User: The target is a Synergistota dinitrogenase iron-molybdenum cofactor biosynthesis domain-containing protein, possibly just one domain: MKKAAVALDGGVVSEHFGRTREFLFVTIEDGKETKRELLAPPGGEHVPGLFPNWVKSMGADTVVAGGMGAQAKNLFRSFGIEICTVPPMDAESAVKALLSGSLESVDKECDHGHGRTCGK

The starting antibody Fv is: VH: DVQLQESGPSLVKPSQTLSLTCSVTGDSVKFGIWSWIRKFPGNRLEYMGFVNDEGDTYYNPSLKSRISITRDTSKNQYYLDLNSVTTEDTATYYCANFPLDYWGQGTLVTVSA VL: DIVLTQSPATLSVTPGNSVSLSCRASQSVSKNLHWYQQKSHESPRLLIKYASKLESGIPSRFSGSGSGTDFTLSINSVETEDFGMYFCQQSRGKVFTFGGGTKLEIK

In silico complex, binder last:
């Protein structure tokens, strides 16, 4: 069983993790979606460390966003939560790619021209 | 299991600093968010603030000028300091994790001359 | 600050009967509303998170519903160990706030 947290802004993967207004949590079993939940994050925006700790408390193994700051990245890495950085794409396209194992991260800090597959 | 235990004085004089310690077992204060909450006589609960994984803090604006929350990761403890207390600060003080599913036993602190 | 108003202040019930407790927020908190039980001389215990999600280890006779501003905690067939204080708490605002509580007592 795996769970992905998809940061969303207006139905599209959010480019600004710390300003995200909604997260879609998708539970995946044997490559199939078994549950989804759309939740607002706690405490509004820009509260130190609150969003990453909240995502952890929800049991997510993977977080999907268009971008996030170094503090959030450091926290997710320390939690063992995979960070999946993606270009603008709609929520359902991101979920479909997660389920099929085809969602690729474009983390420029760690890979000059190579993506990695998310959710493995 | 995570366990939290408050310790500190039960009586503090007005104008002094209230200082409490939360000792944590079963988890590390190096990671996560670690909170202080208090309960006044009459059952009103107030979320006071927290310290996070990087030592950054968030404080309830009503307490901002008087409150400090710090941690000592080598002792696996975190602390509350509340400056310039008055009798209105008399309350039971709790430490708790995020998302507030593990709480300490609570410690009653009376502020009295 | 978001004000949470709980009603009734006191609810007397005979064990075996069912009850509902109300929490109303002064502005929308979406589903970011949580319920706690506190018995005498104990710390608060999380029962329900995110309006309706039962916390692990909590009996299934507890349930929650609502979204936005109006929330309900339901206890089906109250047992003697259920008597005590119940608080709601919101995590949507910049400042987390608690309701004033409902005392559940034996009739």

How does it sit?

Reply: All structures and binding changes here are computed, not measured. Numbering is sequential along each chain; H: marks heavy, L: light, and target residues have no prefix. The heavy chain covers Val47, Pro48 and helical Leu50, Asn53 and Trp54. The light chain hydrogen-bonds to the Ala40–Gly44 loop backbone and touches Trp54 and Met58.

User: H:Ile33 rests on Leu50 and Asn53; L:Lys94 grazes Gly43. Is binding preserved, improved or reduced following H:Ile33→Lys/L:Lys94→Tyr?

Reply: Sharply reduced, by prediction, with no reliable pose. Charge beside greasy Leu50 may be costly.

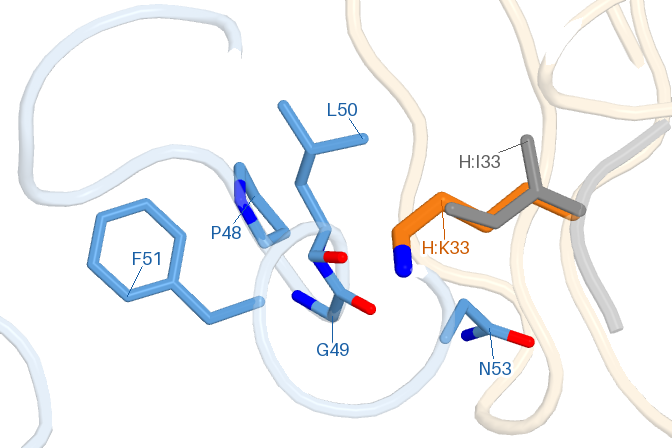
H:Ile33→Lys near Leu50 and Asn53, with the old side chain gray, the new orange and target residues blue. In every panel, a dashed line is a polar contact in that particular model; a bond that most other predictions lack is treated as absent in the text.

User: H:Asn52 hydrogen-bonds to Pro48, H:Asp53 to Asn53, and L:Arg92 to Pro41 and Gly44; L:Phe96 brushes Pro42. Is H:Asn52→Pro/H:Asp53→Asn/L:Arg92→Lys/L:Phe96→Trp stronger, weaker or unchanged?

Reply: Much weaker in the model, and not confidently placed. Proline might distort the heavy-chain loop.

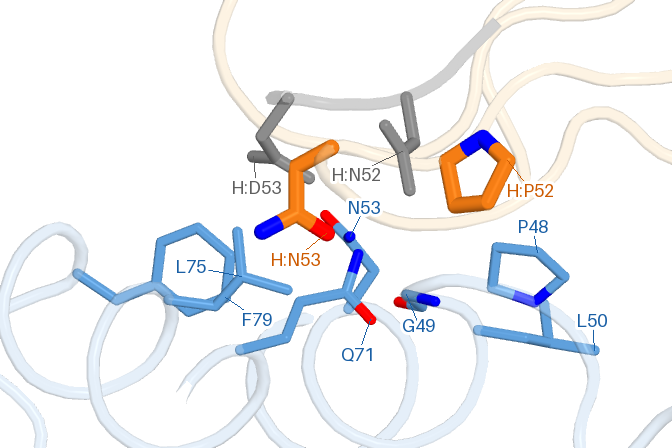
H:Asn52→Pro/H:Asp53→Asn near Pro48 and Asn53.

User: H:Phe98 contacts Leu50, Asn53 and Trp54, L:Lys53 pairs with Glu37, and H:Gly32 and L:Phe96 make glancing contact. What is the net effect of H:Gly32→Met/H:Phe98→Tyr/L:Lys53→Arg/L:Phe96→Arg?

Reply: A large predicted loss, without a dependable pose. Added bulk and polarity may disrupt hydrophobic packing.

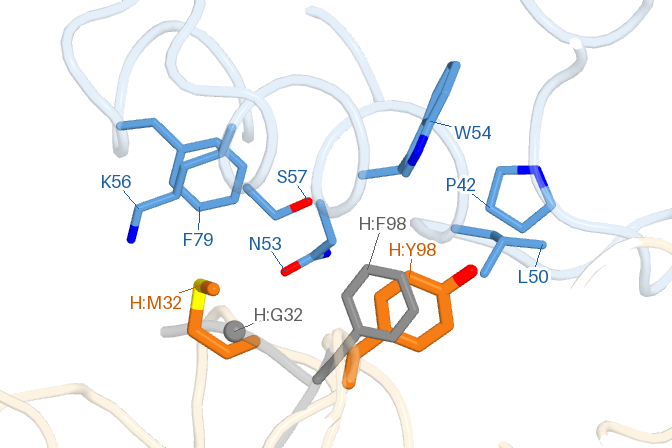
H:Gly32→Met/H:Phe98→Tyr near Leu50, Asn53 and Trp54.

User: H:Asp53 touches Asn53 and Leu75; L:Phe96 skims Gly43. Does H:Asp53→Glu/L:Phe96→Tyr preserve, improve or reduce binding?

Reply: Predicted binding is reduced. Glutamate keeps both contacts and tyrosine hydrogen-bonds to Gly43's backbone, so the contacts don't explain it.

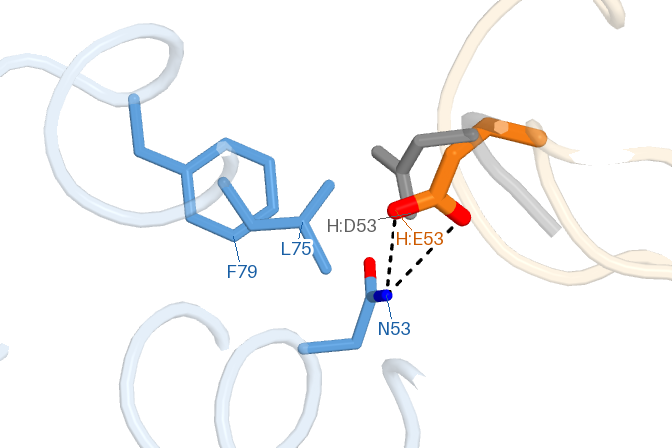
H:Asp53→Glu near Asn53 and Leu75.

User: L:Asn32, L:Ser91 and L:Arg92 bond to the target loop's backbone, and L:Tyr50 to Trp54. Which bin fits L:Asn32→Glu/L:Tyr50→Trp/L:Ser91→Val/L:Arg92→Val: stronger, weaker or unchanged?

Reply: Far weaker, as modelled, with no settled placement. Glutamate cannot donate hydrogen bonds as asparagine does, which may contribute.

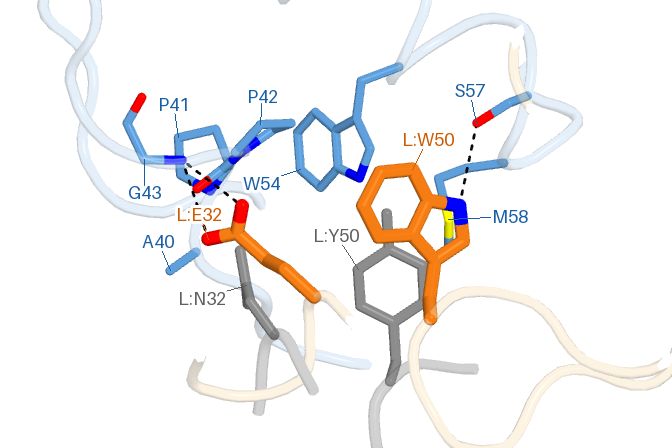
L:Asn32→Glu/L:Tyr50→Trp near Ala40, Pro41 and Trp54.

User: L:Tyr50 lies against Trp54 and Met58, L:Arg92 against Ala40, and L:Gly93 just reaches Gly43. What results from L:Tyr50→Gly/L:Arg92→Asn/L:Gly93→Leu?

Reply: A steep computed loss and no trustworthy pose. Removing the ring probably leaves a hydrophobic patch uncovered.

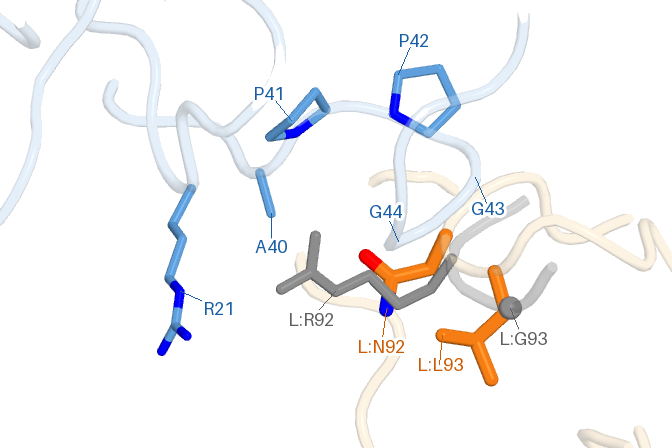
L:Arg92→Asn/L:Gly93→Leu near Ala40, Gly43 and Gly44.

User: H:Asp53, L:Asn32 and L:Tyr50 hydrogen-bond to Asn53, Ala40 and Trp54, respectively. How does binding fare after H:Asp53→Met/L:Asn32→Leu/L:Tyr50→Leu?

Reply: Greatly reduced, by prediction, with placement uncertain. Losing these polar side chains together may be too much.

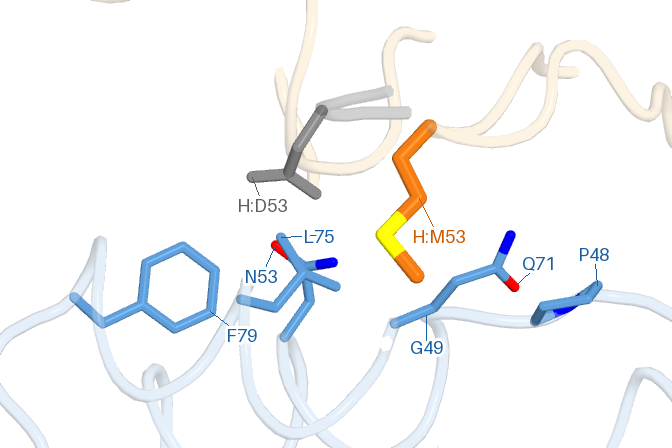
H:Asp53→Met near Asn53 and Leu75.

User: H:Ile33 and H:Phe98 share Leu50, H:Pro99 meets Ser57, and L:Phe96 grazes Pro42. Stronger, weaker or unchanged for H:Ile33→Val/H:Phe98→Trp/H:Pro99→Arg/L:Phe96→Leu?

Reply: Much weaker in the model, with no credible pose. The fit around Leu50 may depend on shape as well as hydrophobicity.

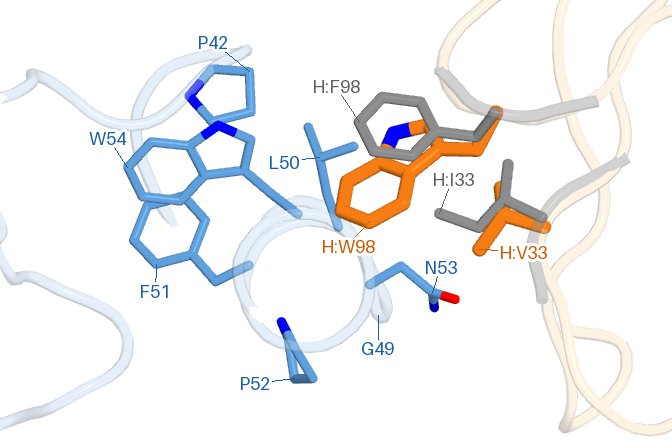
H:Ile33→Val/H:Phe98→Trp near Leu50 and Trp54.

User: H:Phe50 covers Val47 and H:Pro99 touches Ser57; L:Ser30 brushes Ala40, and L:Lys94 Gly43. What is the net effect of H:Phe50→Tyr/H:Pro99→Ala/L:Ser30→Asp/L:Lys94→Asn?

Reply: A large predicted loss. Without a reliable pose, the cause stays unclear.

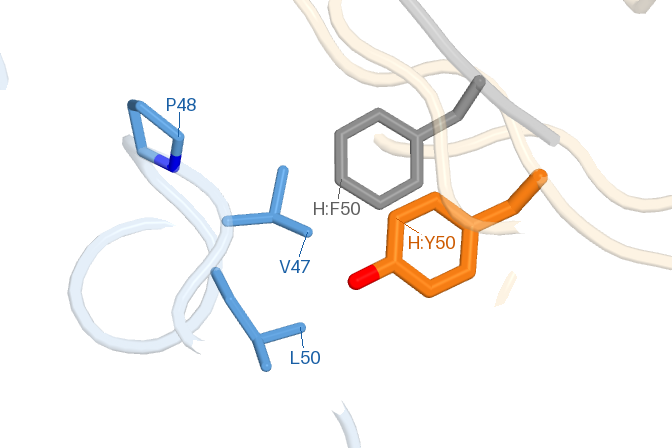
H:Phe50→Tyr near Val47 and Pro48.

User: H:Gly32 skims Asn53, and L:Gly93 skims Gly43. Is binding preserved, improved or reduced by H:Gly32→Asn/L:Gly93→Tyr?

Reply: Reduced, as computed. Neither newcomer holds a contact. L:Lys31 gains a salt bridge to Glu37, but heavy-chain contacts with Asn53 and Trp54 disappear, perhaps outweighing it.

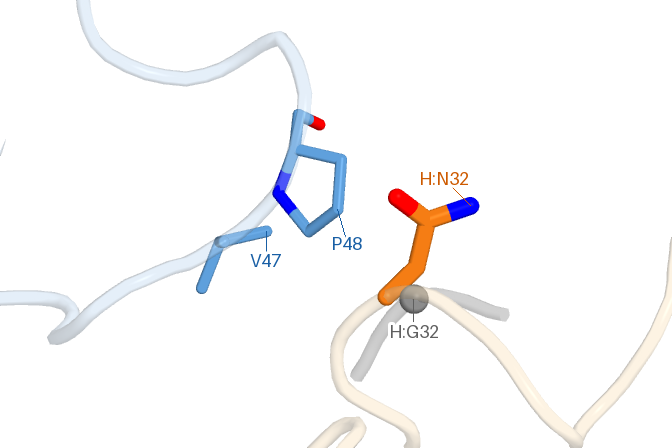
H:Gly32→Asn near Val47 and Pro48.

User: H:Asp53 bonds to Asn53, L:Asn32 to Ala40 and Pro41, and L:Tyr50 to Trp54. Which bin takes H:Asp53→Glu/L:Asn32→Gly/L:Tyr50→Trp?

Reply: Far weaker, by prediction, and not reliably docked. Glycine removes a side chain that probably anchors the target loop.

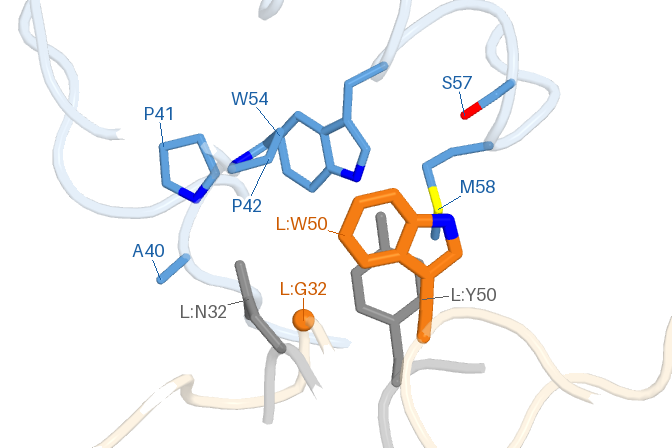
L:Asn32→Gly/L:Tyr50→Trp near Ala40, Pro41 and Trp54.

User: H:Phe31 leans on Ser78; H:Asn52 bonds to Pro48's backbone. What is the net effect of H:Phe31→Leu/H:Asn52→Asp?

Reply: A large predicted gain, making this mutant the incumbent, the design to beat. Neither new residue keeps a steady contact. The pose shifts: L:Ser30 hydrogen-bonds to Ala40 and L:Lys31 pairs with Glu37, while H:Asp53 releases Asn53 and Leu75. The benefit may come from this reseating.

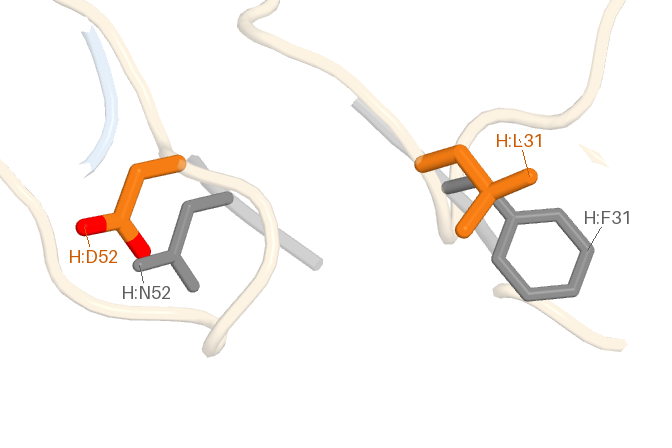
H:Phe31→Leu/H:Asn52→Asp, with no target residue near enough to draw.

User: In that incumbent, H:Pro99 grazes Asn53, and L:Lys31 contacts Glu37 and Leu39. Does H:Pro99→His/L:Lys31→His preserve, improve or reduce binding?

Reply: Modelled binding is sharply reduced, with no dependable pose. Mostly neutral histidine probably replaces lysine's salt bridge poorly.

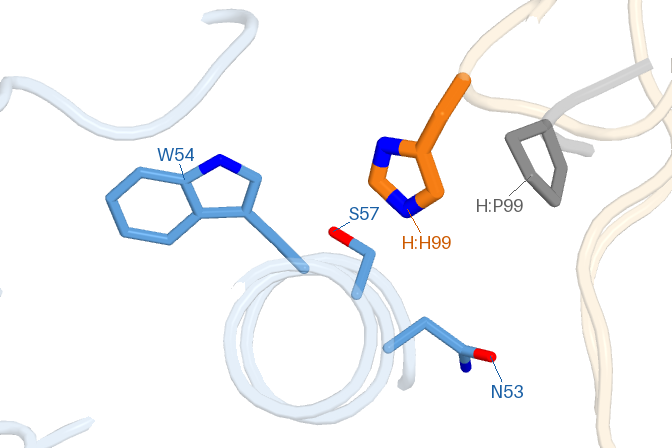
H:Pro99→His near Asn53, Trp54 and Ser57.

User: H:Phe50 sits on Val47; L:Gly93 brushes Gly43. Is H:Phe50→Tyr/L:Gly93→Gln stronger, weaker or unchanged?

Reply: Weaker, by prediction. Tyrosine bonds to Pro48's backbone, while glutamine only grazes Gly43. The pose moves, and losing contact between L:Ser30 and Ala40, and between H:Tyr58 and Val47, may outweigh the new bond.

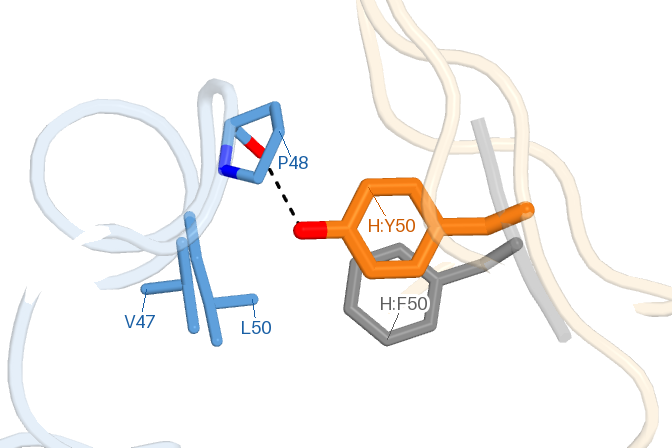
H:Phe50→Tyr near Val47 and Pro48.

User: L:Ser30 bonds to Ala40; L:Tyr50 covers Trp54, Ser57 and Met58. What results from L:Ser30→Arg/L:Tyr50→Arg?

Reply: A large computed loss. L:Arg30 pairs with Glu22, but L:Arg50 retains only Met58, and the shifted pose separates L:Lys31 from Glu37. The Trp54 patch probably prefers a ring.

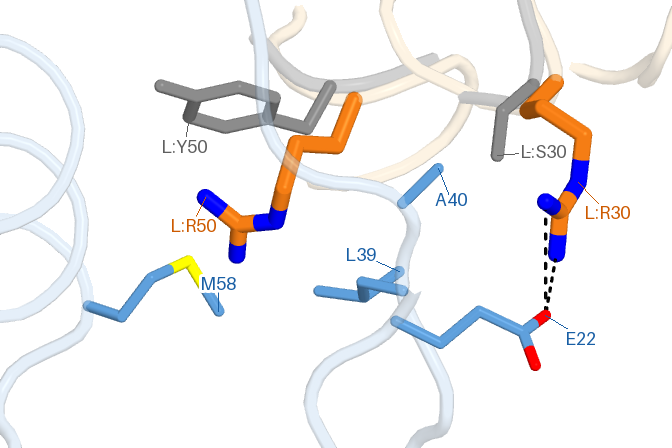
L:Ser30→Arg/L:Tyr50→Arg near Glu22, Ala40 and Met58.

User: H:Tyr58 touches Val47, and L:Tyr50 covers that Trp54 patch. How does binding fare after H:Tyr58→Val/L:Tyr50→Trp?

Reply: Roughly preserved in the model, so the incumbent stays. Despite a shifted pose, valine still reaches Val47 and tryptophan covers Trp54 and Met58. Earlier losses with this tryptophan may therefore reflect the accompanying changes or the different background.

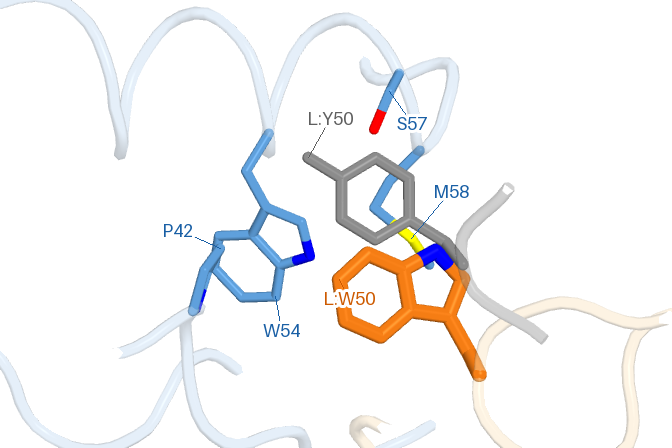
L:Tyr50→Trp near Trp54 and Met58.

User: H:Asp53 grazes Gln71 and Leu75, H:Tyr58 meets Val47, H:Asp101 has no steady partner, and L:Gly93 skims Gly43. Which bin fits H:Asp53→Val/H:Tyr58→Thr/H:Asp101→Glu/L:Gly93→Glu?

Reply: Stronger, as predicted, and this becomes the incumbent. Valine nestles against Pro48, Gly49 and Leu75, a largely nonpolar surface that plausibly suits it. Threonine loses Val47 and the glutamates make only glancing contact. Elsewhere H:Asp27 pairs with Lys56 and H:Leu31 reaches Asn53 and Leu75, while the L:Ser30 bond and L:Lys31 salt bridge go. No single change can be credited.

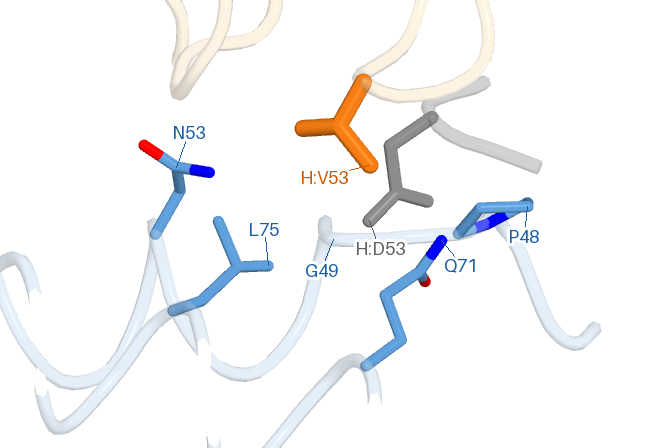
H:Asp53→Val near Pro48, Gly49 and Leu75.

User: Now H:Lys30 has no steady contact, H:Pro99 touches Ser57, and L:Lys53 pairs with Glu37 but lies near Lys3 and Lys35. What is the net effect of H:Lys30→Ala/H:Pro99→Phe/L:Lys53→Ile?

Reply: A predicted gain, giving a new incumbent. Phenylalanine spans Pro42, Leu50, Asn53, Trp54 and Ser57, and H:Glu101 hydrogen-bonds to Ser57. Isoleucine rests against Glu37, giving up both the salt bridge and the like-charge neighbors; alanine holds no contact. Broader packing and less repulsion may both help.

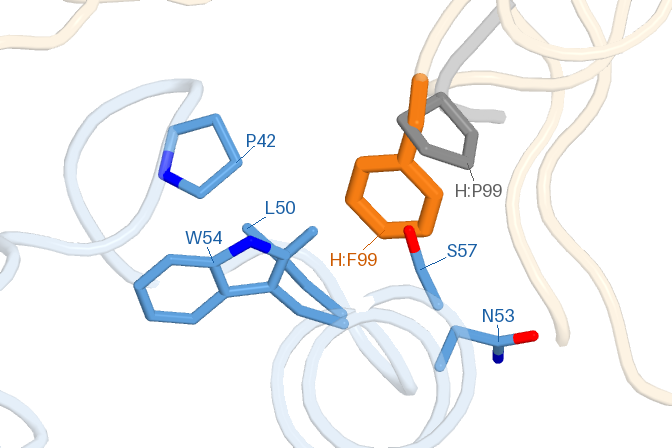
H:Pro99→Phe near Pro42, Leu50 and Trp54.

User: Which design is best overall?

Reply: That last mutant, with a confidently modelled interface and much stronger predicted binding than the start: VH: DVQLQESGPSLVKPSQTLSLTCSVTGDSVALGIWSWIRKFPGNRLEYMGFVDVEGDTTYNPSLKSRISITRDTSKNQYYLDLNSVTTEDTATYYCANFFLEYWGQGTLVTVSA VL: DIVLTQSPATLSVTPGNSVSLSCRASQSVSKNLHWYQQKSHESPRLLIKYASILESGIPSRFSGSGSGTDFTLSINSVETEDFGMYFCQQSREKVFTFGGGTKLEIK

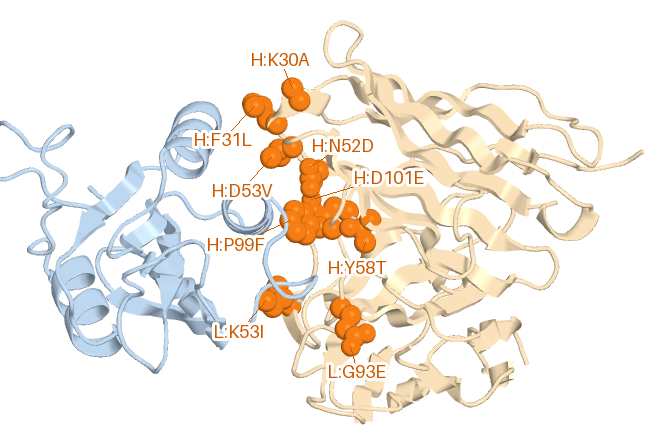
The final complex, target pale blue and binder pale orange, with changed side chains as orange spheres.

User: What does this target want from a binder?

Reply: The predictions favor hydrophobic cover of Leu50 and Trp54 by H:Ile33, H:Phe98, H:Phe99 and an aromatic at L:50. H:Phe50 covers Val47, H:Val53 meets Pro48, and H:Leu31, introduced with H:Asp52, reaches Leu75 and Phe79. The Ala40–Gly44 loop takes backbone hydrogen bonds from L:Asn32, L:Ser91 and L:Arg92, while acidic H:Asp27 and H:Glu101 meet Lys56 and Ser57.

They disfavor mutants that put charge on the hydrophobic patches, remove the ring at L:50, or replace L:Asn32 or H:Gly32. Extra hydrogen bonds do not guarantee a gain. Since every mutant combines changes, these preferences remain inferences.